The target is an N-acetyltransferase from Spiribacter halobius: MNAAPSRNGPAPPAIIRRLWWSERGMIADHLLRLSPHDRYQRFGGHVSDATVTAHALRGDAFRRHFLGAFVDGALRGVAECALLDGLPPREAELAFSVERSSQGRGIGTELFRRMLVFARNRGVARVFILTLAGNRRMRHIAAKFHLAMEAQEGELEGRLQLVAPDYLSVLSEAMGEGGAWVQASVGSVRRVWPPSAHGERRD

The starting binder is a nanobody: EVKLVESGGGLVQPGGSLRLSCAASGSIFRIYSMGWYRQTPGKQRDLVADIYPSGFANYGDSVKGRFTISRDNTKNTVYLQMNSLKPEDTAVYYCYGYNVFKGEYWGQGTQVTVSS

Predicted structure:
């Protein structure tokens, strides 16, 4: 999430849901649409289109999981969770990207929050991110979620310990996924902001 | 950038032992899966063994029970203990590292020759 709030009235809400293995093509397309700067930040260096495509399509459905953020039916943000080990996983690396047109709206923050619930429910005990020092959006998210930050080998590592899953964390994930289905179904019909659609801000 | 440097190769008689080492630098070692591949001339590289960040290890069928992979995260080093060596184990052995977001990295290789 950016620190800068929206300066206009309410934007269409983002719908966040799991992306399935068959949807890796959409993930590749999203990553290829990133600006050169955002791609550099996402991958921690310069990478070719071929490398980006290979990353998105690489097999390992057991250890790689994705959440997607959709704005007006188009995928505009992706969170990736890469489990480092087999079951039960002890640790996962997270990575995020949001397309420029959808930045500054809290989408990255919500992707991060939902991914923490996802990881917790799969028995992940610790998550971390690696980011470049100049990635202000990621540093803001890390601060918001109280990640312990360290500089190592020219990179910044943010770590967060997770608690064991419980009934409420599983319910929260299920409700989030169910809500995405309802919003997608109703969103096509209710594009007109109803009288209750105020300028709600999300950071 | 990740740099991998192998050592420990050499000439050994059948039934002998060698220990290969691979020192890593340039990134956070603990998050990489590490391993060894070997290659004979004219053939593709074959997986010998790999080891996850947790220490969980996998082995190729031809070396299971004879080779042991281990890692020391405090020294950023992965080891391959090779026992009961056979002439068929003669190859160039390559260290590699893998992370989903950083990709694959390879060492320059070290020659192991098993011959009487």
């Amino acid at each position: 999430m950016n620190a800068a709030p929206s300066r206009n009235g309410p934007a269409p809400p983002a719908i966040i849901r799991r992306l399935w293995w068959s949807e890796r093509g959409m993930i590749a397309d999203h990553l290829l649409r990133l600006s050169p700067h955002d791609r550099y930040q996402r991958f921690g260096g310069h990478v070719s289109d071929a490398t980006v495509t290979a990353h998105a399509l690489r097999g390992d459905a057991f250890r790689r999981h994705f959440l997607g953020a959709f704005v007006d039916g188009a995928l505009r943000g992706v969170a990736e969770c890469a489990l480092l080990d087999g079951l039960p996983p002890r640790e996962a690396e997270l990575a995020f990207s949001v397309e420029r047109s959808s930045q500054g709206r809290g989408i990255g923050t919500e992707l991060f929050r939902r991914m923490l619930v996802f990881a917790r429910n799969r028995g992940v005990a610790r998550v971390f991110i690696l980011t470049l020092a100049g990635n202000r959006r990621m540093r803001h998210i890390a601060a918001k979620f109280h990640l312990a930050m360290e500089a190592q080998e020219g990179e910044l590592e943010g770590r967060l310990q997770l608690v064991a899953p419980d009934y409420l964390s599983v319910l929260s994930e299920a409700m989030g996924e169910g809500g995405a289905w309802v919003q997608a179904s109703v969103g096509s019909v209710r594009r007109v902001w109803p009288p209750s659609a105020h300028g709600e801000r999300r950071d | 950038e990740v740099k991998l440097v192998e050592s420990g190769g050499g000439l050994v008689q059948p039934g002998g032992s060698l220990r290969l080492s691979c020192a890593a630098s340039g990134s956070i070692f603990r998050i990489y899966s590490m391993g060894w591949y070997r290659q004979t001339p004219g053939k593709q590289r074959d997986l010998v063994a790999d080891i996850y960040p947790s220490g969980f290890a996998n082995y190729g069928d031809s070396v299971k029970g004879r080779f042991t992979i281990s890692r020391d995260n405090t020294k950023n080093t992965v080891y391959l203990q090779m026992n009961s060596l056979k002439p068929e184990d003669t190859a160039v052995y390559y260290c590699y590292g893998y992370n989903v977001f950083k990709g694959e990295y390879w060492g320059q290789g070290t020659q192991v020759t098993v011959s009487s």

Residues are numbered sequentially along each chain, without an antibody scheme. The structures are computed, and every verdict on binding comes from a prediction rather than a measurement.

The site is a stretch of target strands bordered by helices and loops. The binder's CDR1 lies against target F128, L130 and E157, and CDR2 meets the loop at L84 and D85. CDR3 reaches target E80, A82, E93 and E155, and the helical residues R42 and H55.

## Position 30

Is R30->E in CDR1 predicted to weaken or strengthen binding? Weaken it. R30 forms a salt bridge with target E157, though it also sits near R159. Glutamate leaves the binder without a confident placement, plausibly because an attraction to E157 becomes a repulsion.

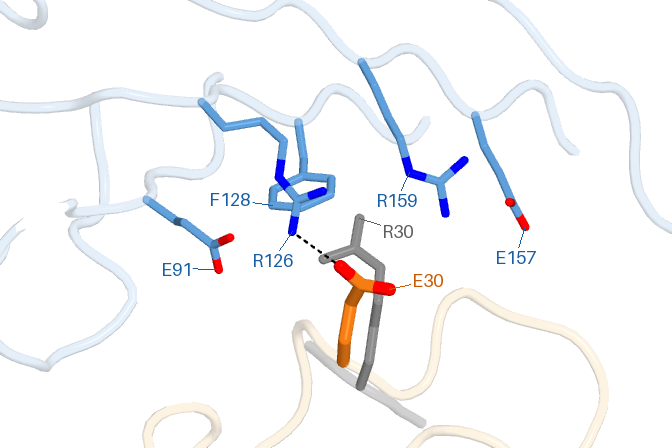
R30->E near target E91, E157 and R159, with the old side chain gray, the new one orange and target residues blue. Dashes in these pictures mark polar contacts in a single prediction; only those that persist from model to model count as bonds in the text.

## Position 101

Which word fits the predicted binding of F101->T in CDR3, stronger or weaker? Stronger. Phenylalanine packs among target R42, H55, E80, A82, E93 and A95. Threonine hydrogen-bonds to E93, bonds to R42 through its backbone and touches L130. A small hydroxyl-bearing side chain may suit this charged hollow better than a ring. This variant becomes the running best.

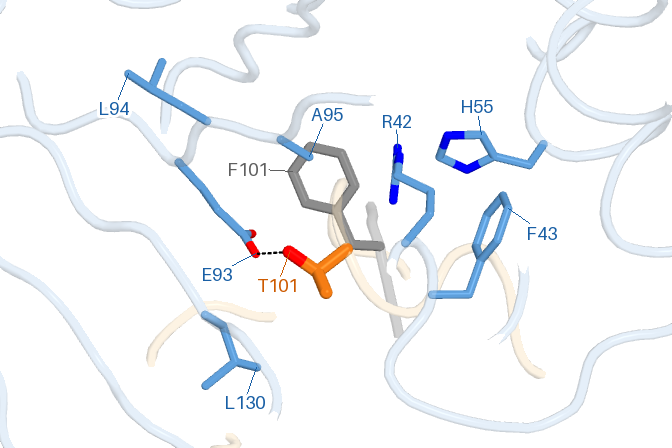
F101->T among target R42, H55, E93 and L130.

## CDR1 with position 54

With G26->D, R30->D, I31->V and S54->N, is the binder expected to keep, gain or lose binding? It is likely to lose a great deal, and no reliable pose emerges. Previously, I31 packed against target L84, S54 bonded to its backbone, and G26 grazed E153. Adding acids near target E153 and E157 is a plausible cause, but no swap is isolated.

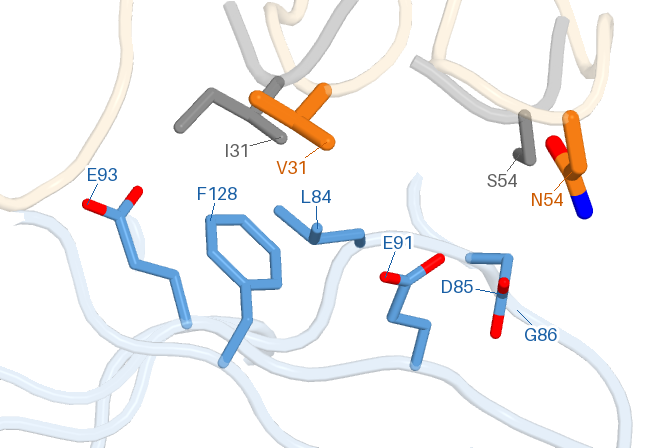
S54->N and I31->V near target L84, D85 and F128.

## Positions 98 and 101

Suppose you might order Y98->Q with T101->V: is it predicted to bind better or worse than the running best? Worse, with an uncertain pose. Y98 rested against target H55 and R58 and hydrogen-bonded to R64. Glutamine lacks its ring, while valine lacks the hydroxyl T101 offers target E93. Either loss could matter.

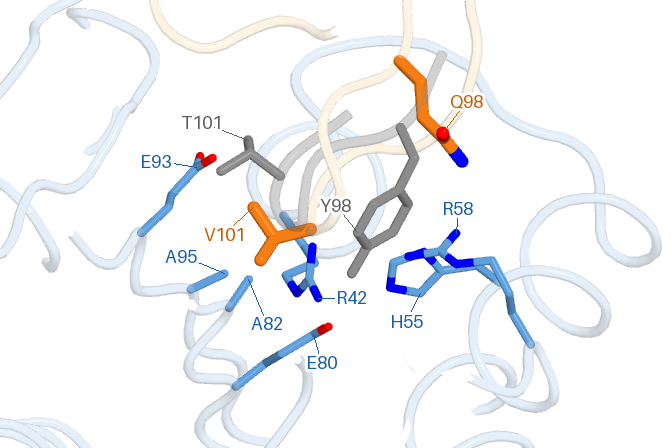
T101->V and Y98->Q near target H55, R58 and E93.

## Positions 53 and 103

Might P53->M with G103->D be expected to bind more poorly? Yes, poorer binding is expected. Where glycine only brushed target H55, D103 packs against it and pairs with R58. But methionine loosens proline's contact with target L84, the binder shifts, and Y98 loses its bond to R64. A new salt bridge does not guarantee a net gain.

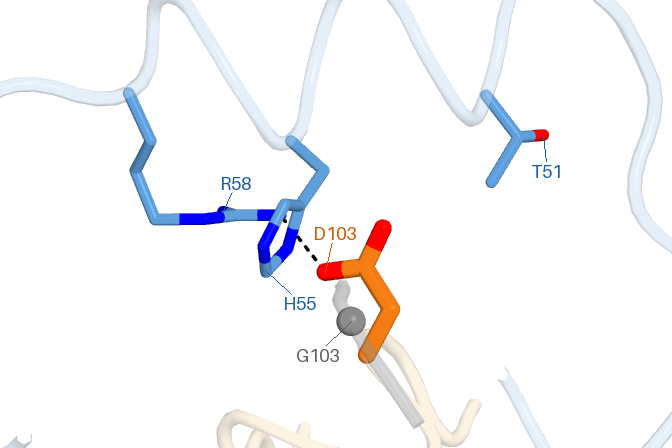
G103->D beside target H55 and R58.

## Positions 56 and 100

Do F56->S and V100->P weaken or strengthen predicted binding? Neither; it holds steady. Serine gives up F56's contact with target G86. Valine touched target E80, A82, E93 and A95, with backbone bonds to R42 and E93, while proline keeps only A82. New bonds, including binder N99 to target E93, may compensate. The running best stands.

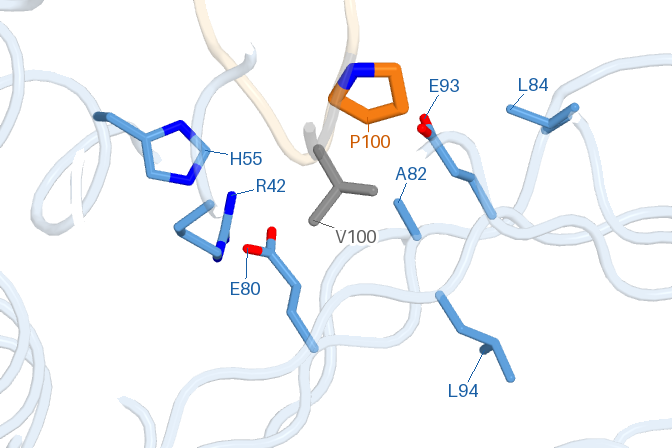
V100->P near target R42, A82 and E93.

## Position 96

Is predicted binding stronger or weaker with Y96->P, at the base of CDR3? About equal, so the swap is not kept. Tyrosine's hydrogen bond to target R58 disappears and proline makes no lasting contact, suggesting that bond is dispensable.

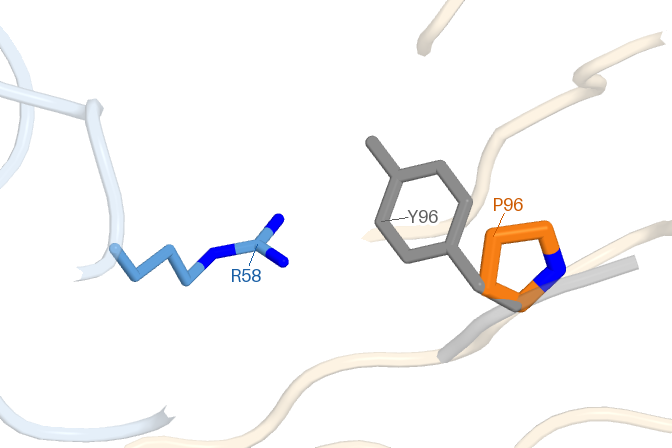
Y96->P beside target R58.

## Position 56

Should we expect F56->V in CDR2 to keep, gain or lose binding? Most likely keep it. The ring lay against target G86, whereas valine merely grazes R63. As with serine, removing the ring seems to cost little, and the running best is unchanged.

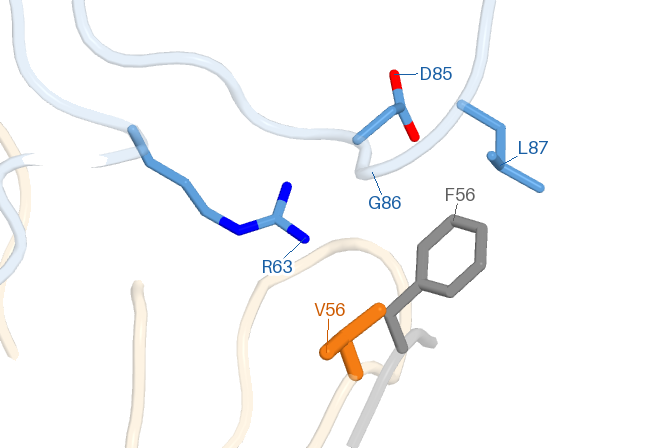
F56->V near target R63 and G86.

## Position 52

Would an order for Y52->R buy better or worse predicted binding? Worse. Tyrosine packed against target R63, and arginine instead forms a salt bridge with D85. The binder shifts, and P53, S54 and F56 lose their packing on the target's L84 to G86 loop, which may outweigh the new charge pair.

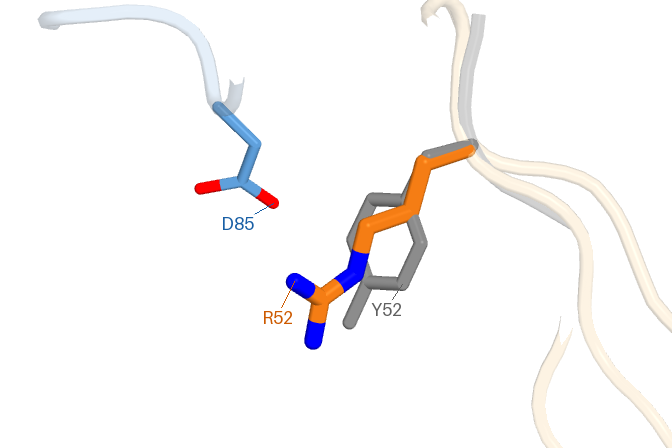
Y52->R beside target D85, with the old binder laid onto the new pose.

## Position 28

Might I28->W in CDR1 bind more poorly? No, predicted binding is similar. Tryptophan retains isoleucine's contacts with target L130 and Q152, reaches E157 and hydrogen-bonds to E155. There appears to be room for bulk but no reward, and I28 stays.

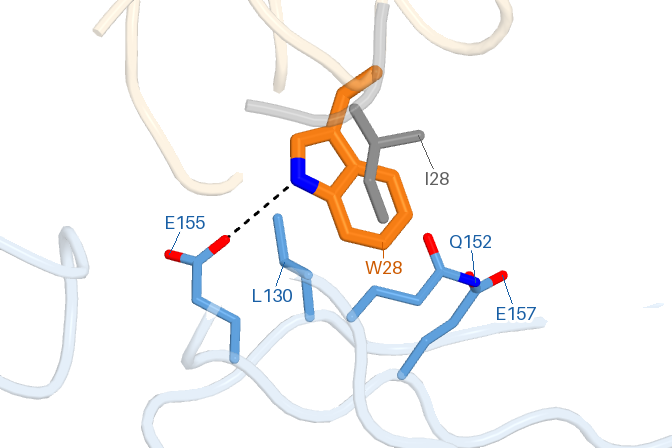
I28->W against target L130, Q152, E155 and E157.

## Swaps in all three loops

Do I28->Q, Y52->H, Y98->Q and V100->F weaken or strengthen modelled binding? They weaken it sharply, and the binder cannot be placed with confidence. The old residues packed against target L130, R63, R58 and A82, respectively. Phenylalanine may crowd valine's snug spot, and Y98's ring is gone again, but the causes cannot be separated.

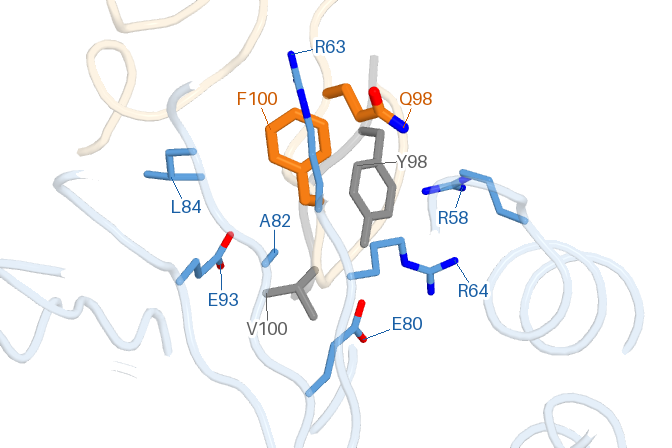
V100->F and Y98->Q near target R58, R64, A82 and E93.

## Position 27 with CDR3

Stronger or weaker: what is predicted for S27->Y, Y98->V, N99->R and G103->Y? Weaker, with no dependable pose. S27 and G103 only skimmed the target, N99 lay against target E93, and Y98 met H55, R58 and R64. Losing that tyrosine is a recurring suspect, though added bulk elsewhere could also contribute.

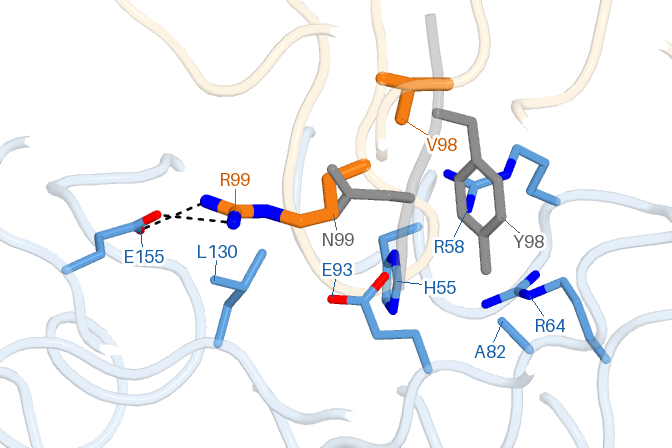
N99->R and Y98->V near target H55, R58, E93 and E155.

## Positions 54 and 100

Is S54->G with V100->P expected to keep, gain or lose binding? Likely to keep it. Glycine drops serine's bonds to target L84, while proline settles against A82 and L84 in a shifted pose. Binder N99 again bonds to target E93, perhaps offsetting the losses. Neither swap is carried forward.

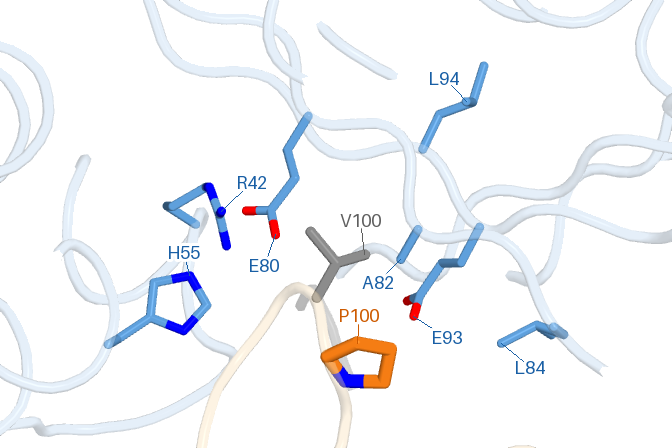
V100->P near target A82, L84 and E93.

## Positions 30, 54, 98 and 100

If you order R30->F, S54->V, Y98->R and V100->I, should you expect better or worse binding? Worse. F30 packs on target L130 and E155 but cannot replace the salt bridge to E157. V54 and R98 lose steady contact, the latter perhaps repelled by the target's arginines. In the shifted pose, I100 keeps target A82 and meets R58, R63 and R64.

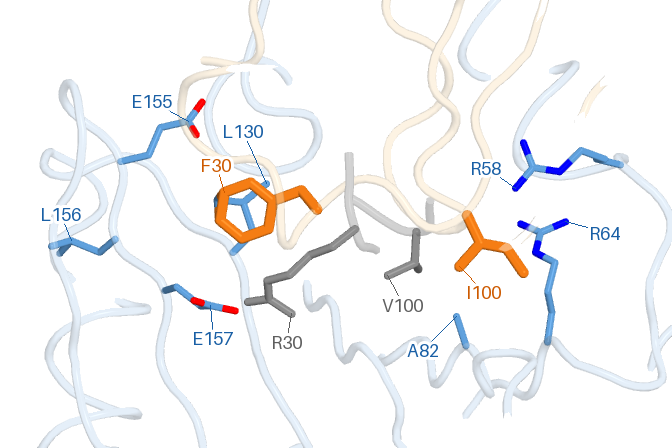
V100->I and R30->F near target R64, A82, L130 and E157.

## CDR2 with CDR3

Might Y52->T, P53->T, V100->P and K102->R bind more poorly? No, they are predicted to bind better. As the pose shifts, T52 packs against target D85 and T53 brushes it, replacing contacts with R63 and L84. P100 rests on target A82. R102 keeps lysine's salt bridge to target E155, trades a bond to G44 for one to L130's backbone, and packs against F43 and L130. Its broad guanidinium group may help, but no swap earns sole credit. All four enter the running best.

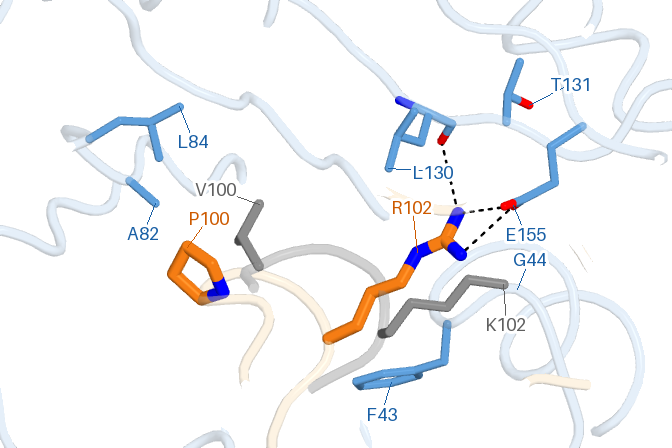
V100->P and K102->R near target F43, A82, L130 and E155.

## Positions 27, 32, 56 and 100

Do S27->A, Y32->N, F56->W and P100->Q weaken or strengthen predicted binding? They weaken it greatly. Q100 still touches target A82, and the other positions make little or no contact before or after. The contacts do not explain the drop, though losing proline's rigidity might contribute.

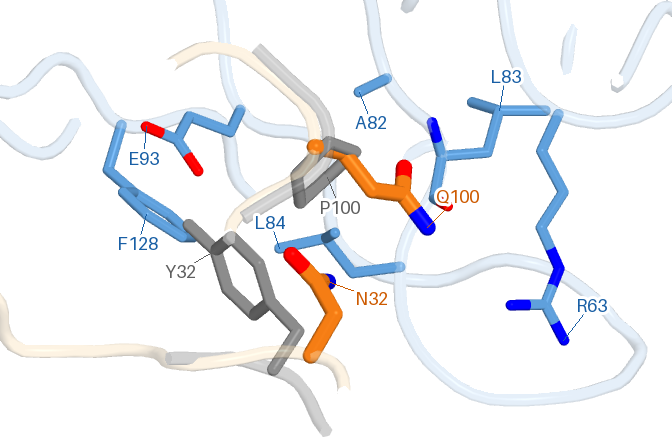
P100->Q and Y32->N near target A82 and L84.

## Positions 27, 32, 103 and 105

Which word suits the predicted binding of S27->R, Y32->P, G103->L and Y105->W, stronger or weaker? Weaker. The old residues were all peripheral. R27 now bonds to target Y40 and packs near E153 and E155, P32 meets L84, and L103 meets V47, while W105 finds no partner. The binder shifts and T101 loses its backbone bond to target H55, so gains at the rim may come at the centre's expense.

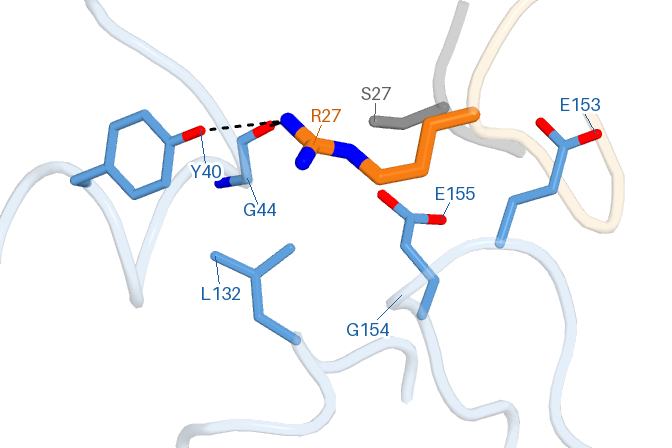
S27->R near target Y40, L132, E153 and E155.

## Positions 28 and 99

Is I28->V with N99->R expected to keep, gain or lose binding? Likely to gain. Valine holds isoleucine's contact with target Q152 and adds L130. Asparagine hydrogen-bonded to target E93, whereas arginine forms salt bridges with both E93 and E155. That charge match is an appealing explanation, but it is not isolated, and N99->R appeared earlier in a variant that fared worse. Both swaps are kept.

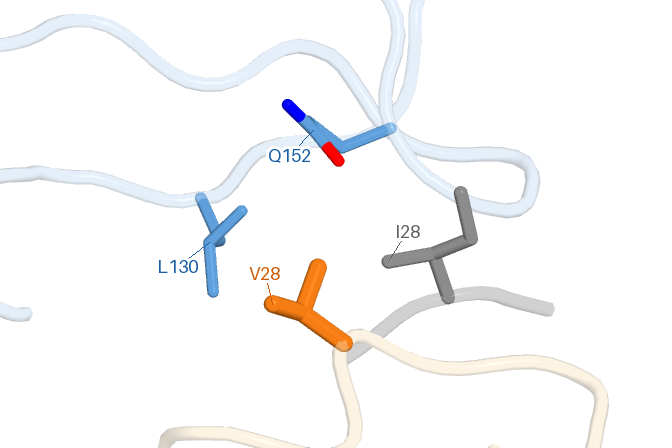
I28->V against target L130 and Q152, with the old binder laid onto the new pose.

## What the target wants

The best design overall carries I28->V, Y52->T, P53->T, N99->R, V100->P, F101->T and K102->R: EVKLVESGGGLVQPGGSLRLSCAASGSVFRIYSMGWYRQTPGKQRDLVADITTSGFANYGDSVKGRFTISRDNTKNTVYLQMNSLKPEDTAVYYCYGYRPTRGEYWGQGTQVTVSS

It is predicted to bind far better than the starting nanobody, with moderate confidence in the modelled interface.

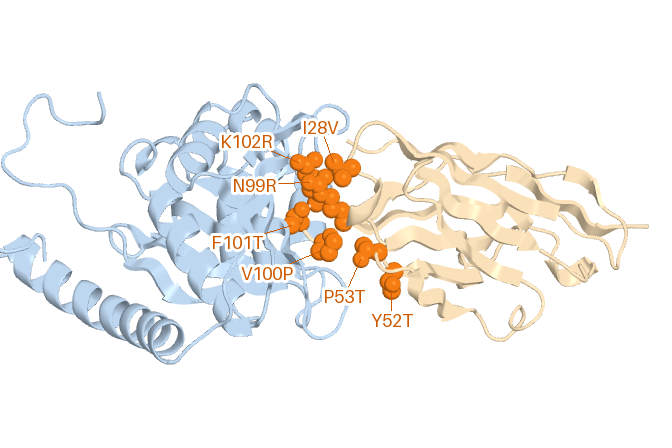
The final complex, with the target pale blue, the binder pale orange and side chains that differ from the start as orange spheres.

The predictions favor positive charge facing the target's acidic strands: binder R30 against E91 and E157, R99 against E93 and E155, and R102 against E155. They favor a small hydrogen-bonding side chain at binder position 101, where threonine is the only gain traced to a single swap. Beside it, compact proline or valine suits target A82.

Tyrosine at binder position 98 looks worth keeping against the target's arginines, since every variant replacing it fares worse, although always alongside other swaps. Threonines at 52 and 53 fit target D85, and a hydrophobic residue at 28 fits L130. Positions 56 and 96 appear tolerant.

The predictions argue against an acid at binder position 30, arginine at 52 and, less certainly, large side chains at 100. They also caution against trusting extra contacts at the rim when the whole binder shifts as they form.